User: The target is 6-carboxy-5,6,7,8-tetrahydropterin synthase from Maricaulaceae: MMLISAQVNIEAAHFTPFGADDDARRQIHGHSYLVRAWVAAEPGVEDLDRLRDDLTTVAQPLDHALLNEVEGLAGPSMEAIADFVAQRLAPLWPGLRKVSVARPTLGYEVIRELV

The starting design is an antibody Fv, numbered sequentially along each chain: VH: EVQLVQSGAEVKKPGASVKVSCKASGYTFTEHHIHWVRQAPGQGLEWIGYIKANNGDTTYRRKFQGRVTMTADTSTSTVYMELSSLRSEDTAVYYCARKYHIPGRFTGFAYWGQGTLVTVSS VL: DVQVTQSPSSLSASVGDRVTITCRSSQSAQFMGLHQRLSWYLHKPGKAPQLLIYEASTRYSGVPDRFSGSGSGTDFTLTISSLQPEDFATYYCQQGGIGTYTFGQGTKVEIK

Predicted starting complex, target first:
């Protein structure tokens, strides 16, 4: 059994509601995130373009968004982004094995495993 | 159809607290935030804060920090806003509101409760 | 905190007039180079506010096309191209700032 994967970059921002500083410019944090999904493919079936397109579509509400305000997103964390994407991608791809969200500039990655 | 139905008018003395309810229907309650906005007599609209219905997380305007508490009850699809240490300047109509939802986009408050008059008088 | 100032505070107009209301914010409403986090509302006494425009220029569903919004950054305009009897009301702009939402002080449009 093969795993296929695709990835999309998103740009998003969030603010910290508990910051000591009232200056909104100093409370907001913008980040680049790399979102990847891994799907178990059946023998002889492969659709990398479709996976990339579906991943792009389900991640679109997060791109250029203020994450604190994205409805359906539990919070402005990498873990919440992974869950948001996994929840929406899994119905389209029954073989979905994992979703990852990374901040490449810091080398941080969160992995949501489904099976 | 999205509907927000608020509790009835309240009369309070200075120093008391008030708790206003907002019952939501016509949508999946946990998928949206509920905002609170007030209007004092002869004044403009003033945003108070919002609550995430899914987990109870809140964001308040600094002016109200320490005096306002918002809670959500998912079993009844109801949000509550409590304002404590009431003063005469807290006399206002209080509205709950929800945004028009477009994923990932900024929108405005399209859905409003009918308003709750809170009167603070000695 | 974000400060939002409308001009004028009030105006008198007749049915059929073109009305222009301005909104200025102390901080840019542009988010991530794309979105103008600015909305316009109509408010009549005894009723809840009604959304007219979001993202500076997009009409909300059912809003007549005589209402239009424009502007970017810190300066925004609501235009009513031909005032109707039902348009006499107080108008508010609202910026969705970072972590807060701020309404302008309002503009009352009165019958002349």
């Amino acid at each position: 059994m093969m795993l296929i994967s695709a990835q999309v970059n998103i740009e998003a921002a969030h603010f910290t509601p508990f910051g000591a500083d009232d200056d909104a410019r100093r409370q907001i944090h913008g980040h680049s995130y790399l979102v990847r999904a891994w799907v178990a493919a059946e023998p002889g079936v492969e659709d990398l373009d479709r996976l990339r397109d579906d991943l792009t579509t389900v991640a679109q509400p997060l791109d250029h968004a203020l994450l604190n305000e994205v409805e359906g997103l539990a919070g402005p964390s990498m873990e919440a982004i992974a869950d948001f994407v996994a929840q929406r991608l899994a119905p389209l791809w029954p073989g979905l094995r994992k979703v990852s969200v990374a901040r490449p500039t810091l080398g941080y990655e969160v992995i949501r495993e489904l099976v | 159809e999205v509907q927000l139905v608020q509790s009835g008018a309240e009369v309070k003395k200075p120093g008391a607290s008030v708790k206003v309810s907002c019952k939501a229907s016509g949508y999946t309650f946990t998928e949206h935030h509920i905002h609170w906005v007030r209007q004092a007599p002869g004044q403009g609209l003033e945003w108070i804060g919002y609550i995430k219905a899914n987990n109870g997380d809140t964001t308040y305007r600094r002016k109200f920090q320490g005096r306002v508490t918002m809670t959500a009850d998912t079993s009844t699809s109801t949000v509550y806003m409590e304002l404590s240490s009431l003063r005469s300047e807290d006399t206002a109509v209080y509205y709950c509101a929800r945004k028009y939802h477009i994923p990932g986009r900024f929108t405005g408050f399209a859905y409003w409760g009918q308003g709750t008059l809170v009167t603070v008088s000695s | 905190d974000v400060q939002v100032t409308q001009s004028p505070s009030s105006l008198s107009a007749s049915v059929g007039d073109r009305v222009t209301i301005t909104c200025r914010s102390s901080q840019s409403a542009q988010f991530m180079g794309l979105h103008q986090r600015l909305s316009w509302y109509l408010h009549k006494p005894g009723k809840a506010p009604q959304l007219l425009i979001y993202e500076a220029s997009t009409r909300y569903s059912g809003v007549p096309d005589r209402f239009s919004g424009s502007g970017s950054g810190t300066d925004f305009t609501l235009t009513i191209s031909s005032l109707q009897p039902e348009d006499f009301a107080t108008y508010y702009c609202q910026q969705g700032g970072i972590g807060t939402y701020t309404f302008g002080q309002g503009t009352k449009v009165e019958i002349k």

How does it sit on the target?

Model: Every structure and outcome here is a computed estimate, not a measurement. Two target glutamates draw many contacts. E69 forms salt bridges with heavy-chain K99 and light-chain R37 and a hydrogen bond with light-chain Y101, while E71 hydrogen-bonds to heavy-chain H32 and H101. CDR-L1 covers target E11 to A13 and H64 to L66, and CDR-H3 rests against target P61.

User: How does light-chain R37Y affect recognition?

Model: Predicted recognition is essentially unchanged. This CDR-L1 arginine pairs with target E69, whereas tyrosine finds no steady partner, and light-chain I98 also leaves target F15. The other partners of E69 may compensate. Only improvements carry forward, so the start remains the working design.

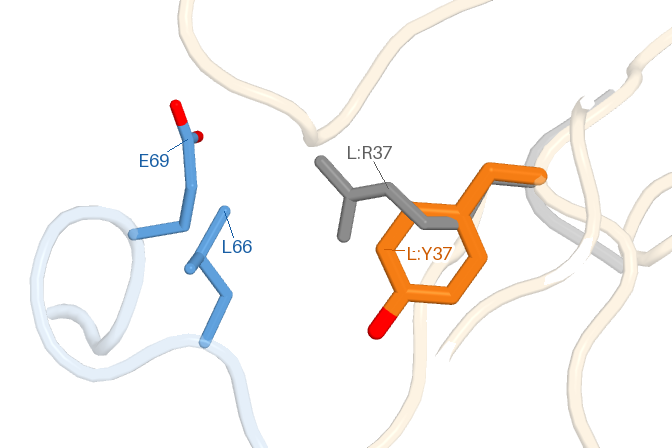
Light-chain R37Y near target L66 and E69, with the old side chain gray, the new one orange and target residues blue. Here and below, any dashes link polar atoms that lie close in one sampled model; the text counts only contacts that most of the models share.

User: Does light-chain L34T lose or gain affinity?

Model: It loses predicted affinity. The CDR-L1 leucine lies against target H64, and with threonine the antibody has no reliable placement. A smaller, polar side chain may cover that ring poorly.

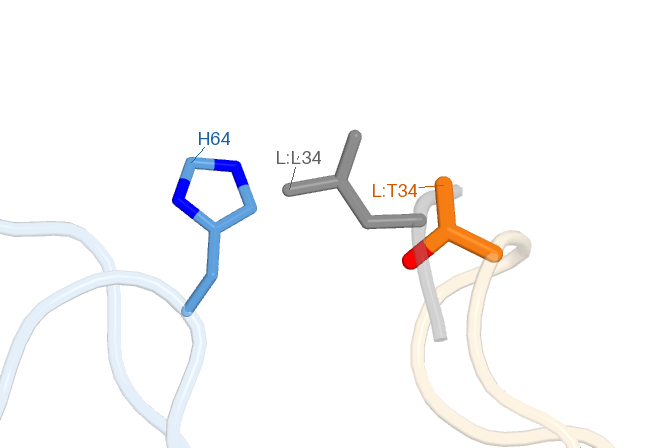
Light-chain L34T beside target H64.

User: Is binding preserved, improved or reduced by light-chain M32I?

Model: Reduced, in the prediction. Methionine reaches from CDR-L1 to target E11, A12 and H64, while isoleucine leaves the docking uncertain. The site may need a long, unbranched chain.

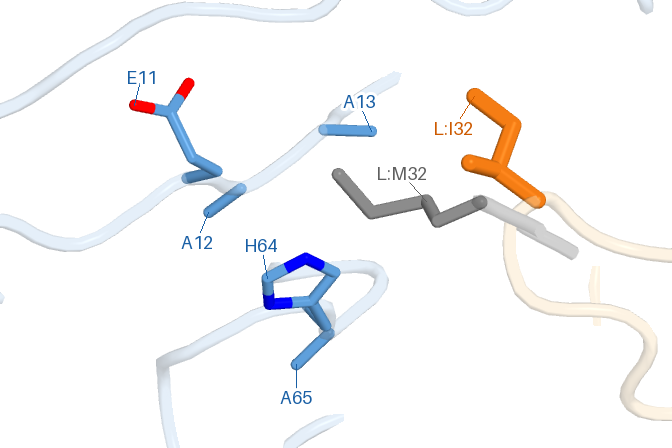
Light-chain M32I with target E11, A12 and H64.

User: Does light-chain G99V cost us anything?

Model: Yes, modelled binding weakens. The CDR-L3 glycine only grazes target F15, yet valine yields no convincing complex. Contacts explain little here; crowding or backbone strain is possible.

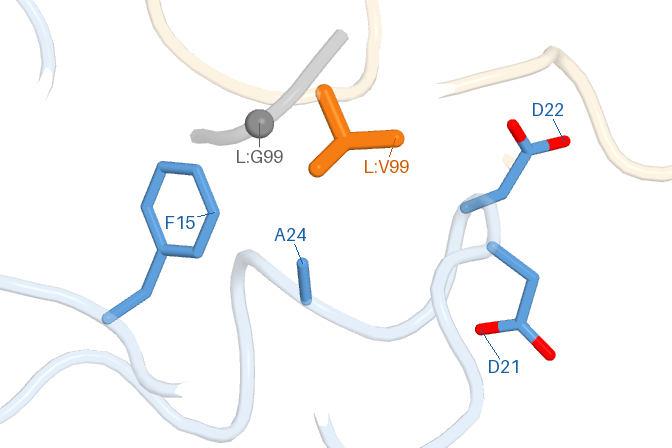
Light-chain G99V near target F15, D21, D22 and A24.

User: If I introduce light-chain L34I, does binding go down?

Model: No, it is expected to hold steady. Isoleucine keeps the contact with target H64, and the light-chain G99 backbone gains a hydrogen bond to target E69. Alongside the threonine trial, this suggests nonpolar bulk matters more than exact shape. Leucine stays.

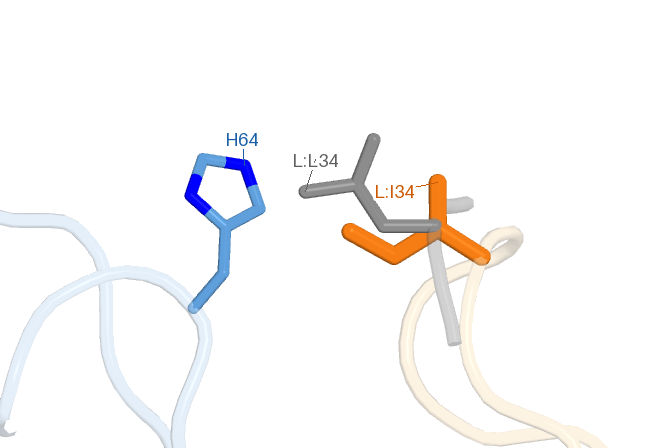
Light-chain L34I beside target H64.

User: What does light-chain F31T do to recognition?

Model: Predicted recognition suffers. The CDR-L1 ring sits against target A13, A65 and L66, and no dependable pose emerges with threonine, which is probably too small and polar for that patch.

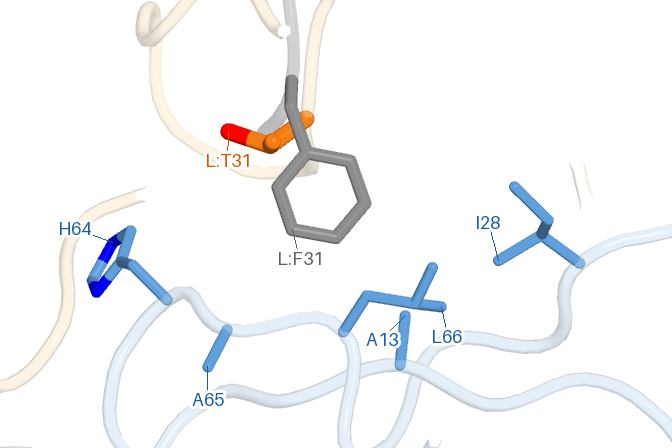
Light-chain F31T with target A13, A65 and L66.

User: Does heavy-chain H101K gain or lose affinity?

Model: Neither, as computed. The CDR-H3 histidine's hydrogen bond to target E71 goes, and lysine makes no lasting contact despite its complementary charge. That bond appears dispensable.

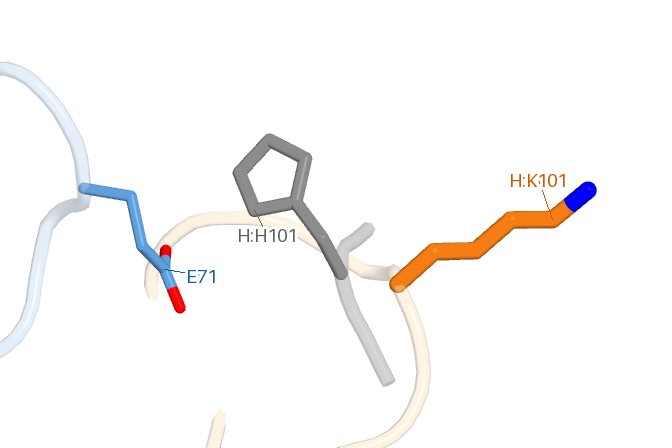
Heavy-chain H101K near target E71.

User: Does heavy-chain N54Y preserve, improve or reduce binding?

Model: Modelled binding is preserved. The CDR-H2 asparagine brushes target L73 and A74. Tyrosine settles against A74, but heavy-chain R62 loses its salt bridge to target D22, perhaps offsetting the gain.

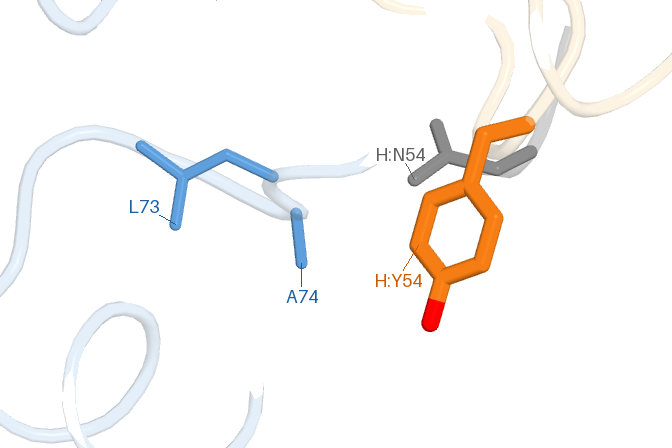
Heavy-chain N54Y beside target L73 and A74.

User: Is there a cost to heavy-chain P103K?

Model: Yes, predicted binding falls. This CDR-H3 proline meets target P61, and the lysine variant cannot be placed with confidence. Proline may supply both a nonpolar contact and loop stiffness.

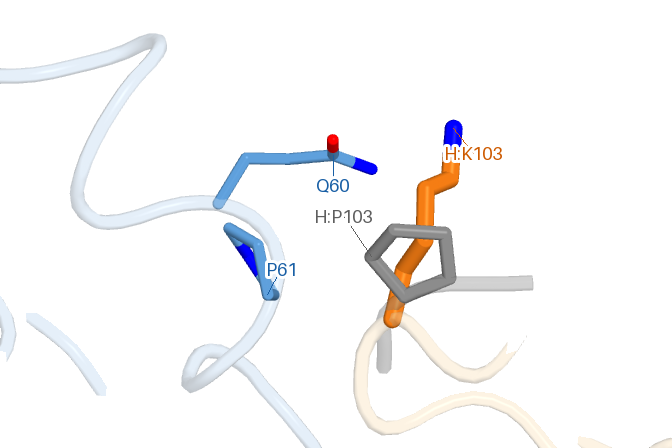
Heavy-chain P103K with target Q60 and P61.

User: Does binding drop with heavy-chain H33N?

Model: No, it is predicted to rise. The CDR-H1 histidine rests against target E69 and E71. Asparagine keeps the E71 packing, hydrogen-bonds to the E69 backbone and bonds to E71 through its own backbone. Heavy-chain K52 also gains bonds to the backbone of target V70 and L73, so the smaller residue may let this target loop seat better. The replacement joins the working design.

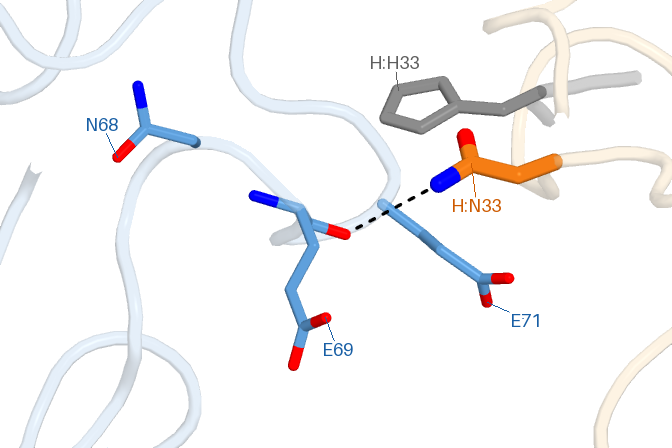
Heavy-chain H33N with target N68, E69 and E71.

User: How does recognition respond to light-chain F31V?

Model: It suffers in the prediction. Valine gives up the ring's packing against target A13, A65 and L66 and merely skims target I28. The heavy-chain N33 backbone also loses its bond to target E71. Since threonine fares poorly too, size or ring shape seems to matter.

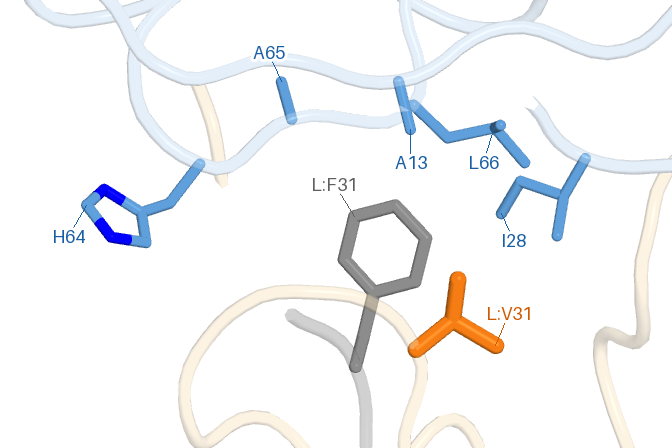
Light-chain F31V with target A13, I28, A65 and L66.

User: Is affinity lost or gained with light-chain Y101K?

Model: Neither is expected. In CDR-L3, a hydrogen bond to target E69 becomes a salt bridge, while heavy-chain H32 loses its bond and packing with target E71. These effects may cancel, and tyrosine stays.

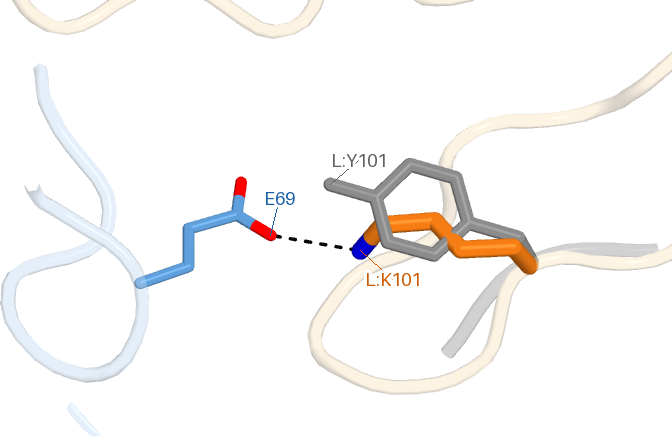
Light-chain Y101K beside target E69.

User: Is binding preserved, improved or reduced after light-chain I98M?

Model: Improved, as modelled. Both side chains lie against target I28 from CDR-L3, so the contacts do not explain the gain, though flexible methionine may fit more comfortably. The working design takes it on.

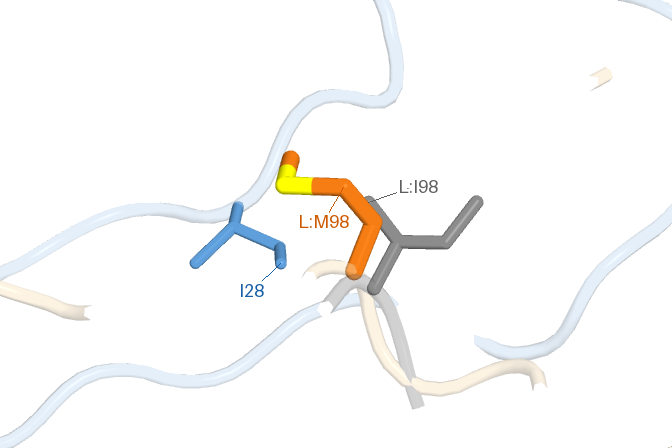
Light-chain I98M beside target I28.

User: Does heavy-chain G104D cost any binding?

Model: Yes, a loss is predicted. The CDR-H3 glycine hardly reaches target Q60 and P61, whereas aspartate presses against Q60. Heavy-chain N54 gains packing with target G72 but loses its current hydrogen bond to the target L73 backbone, and heavy-chain H101 loses its bond to target E71. Added bulk or charge may shift the loops.

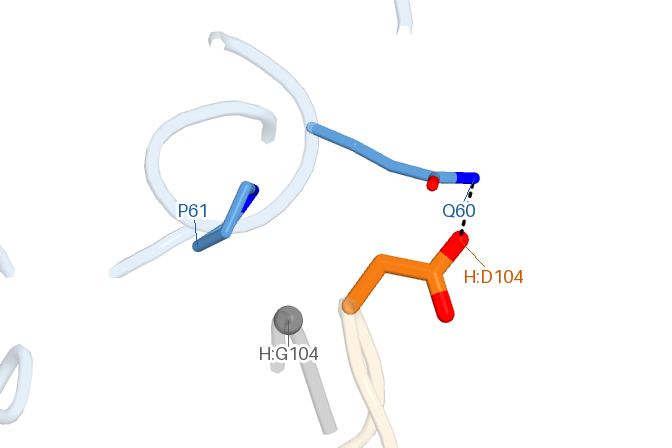
Heavy-chain G104D with target Q60 and P61.

User: If I make heavy-chain E31K, does binding go down?

Model: Yes, computed binding drops sharply. The CDR-H1 glutamate only lightly touches target E71 and G72, yet lysine leaves no trustworthy pose. Those contacts do not account for so large an effect.

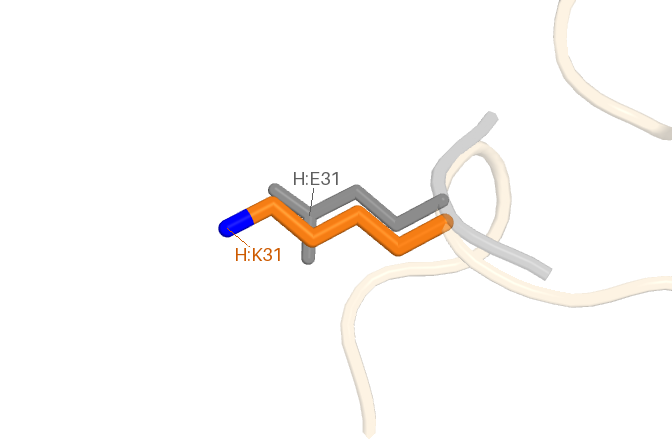
Heavy-chain E31K, with no target residue close enough to be drawn.

User: What is the effect of heavy-chain N54I on recognition?

Model: Predicted recognition improves. A hydrogen bond to the target L73 backbone gives way to packing across target G72, L73 and A74. Heavy-chain N55 likewise trades its bond to A74 for packing, while target E71 loses its heavy-chain H32 packing and H101 bond. Broader coverage may outweigh these losses; tyrosine, in an earlier background, packs only against A74. Isoleucine enters the working design.

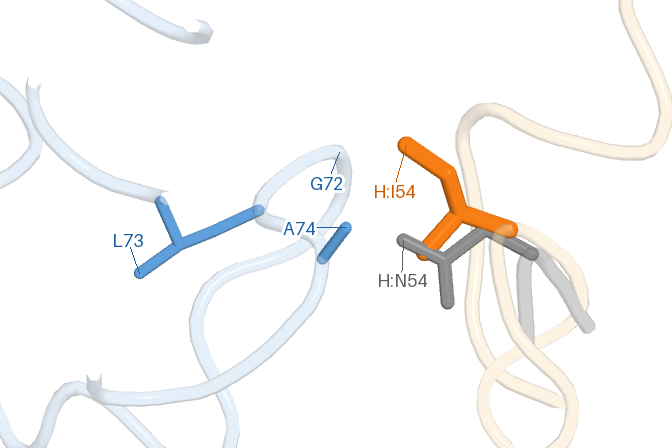
Heavy-chain N54I with target G72, L73 and A74.

User: Does light-chain R37Y lose or gain affinity on this working design?

Model: It loses a great deal of predicted affinity. The salt bridge to target E69 goes, and tyrosine just grazes target L66. Heavy-chain N33 loses its bond to the E69 backbone, and light-chain F31 leaves target H64. New hydrogen bonds from heavy-chain E31 and N55 and light-chain G99, to target G72, A74 and E69 respectively, do not compensate. The same replacement is neutral in the starting design, so reliance on arginine apparently depends on the other residues.

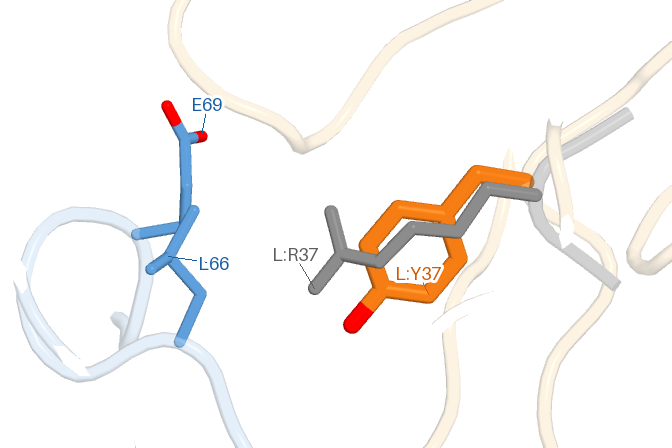
Light-chain R37Y near target L66 and E69.

User: Which design comes out best?

Model: Heavy-chain H33N/N54I with light-chain I98M is predicted to bind far better than the start, with a confidently modelled interface: VH: EVQLVQSGAEVKKPGASVKVSCKASGYTFTEHNIHWVRQAPGQGLEWIGYIKAINGDTTYRRKFQGRVTMTADTSTSTVYMELSSLRSEDTAVYYCARKYHIPGRFTGFAYWGQGTLVTVSS VL: DVQVTQSPSSLSASVGDRVTITCRSSQSAQFMGLHQRLSWYLHKPGKAPQLLIYEASTRYSGVPDRFSGSGSGTDFTLTISSLQPEDFATYYCQQGGMGTYTFGQGTKVEIK

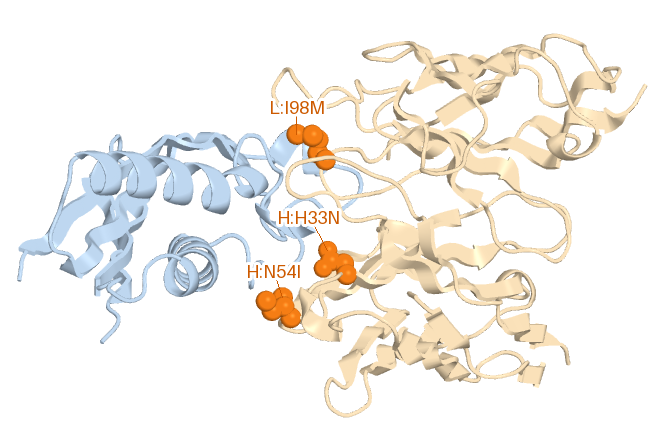
The whole complex, with the target pale blue, the binder pale orange, and heavy-chain H33N/N54I and light-chain I98M as orange spheres.

User: What does this target want from a binder?

Model: Along target N68 to A74, the predictions favor hydrogen bonds to the backbone from heavy-chain N33 and K52, with nonpolar cover from heavy-chain I54. Light-chain R37 and Y101 hold target E69, and heavy-chain H32 bonds to target E71. Elsewhere they favor hydrophobic side chains: a ring at light-chain 31, methionine at light-chain 32 and 98, leucine or isoleucine at light-chain 34, and proline at heavy-chain 103.

They argue against shrinking light-chain F31, enlarging the glycines at light-chain 99 and heavy-chain 104, putting lysine at heavy-chain 31 or 103, and giving up light-chain R37 in the improved interface.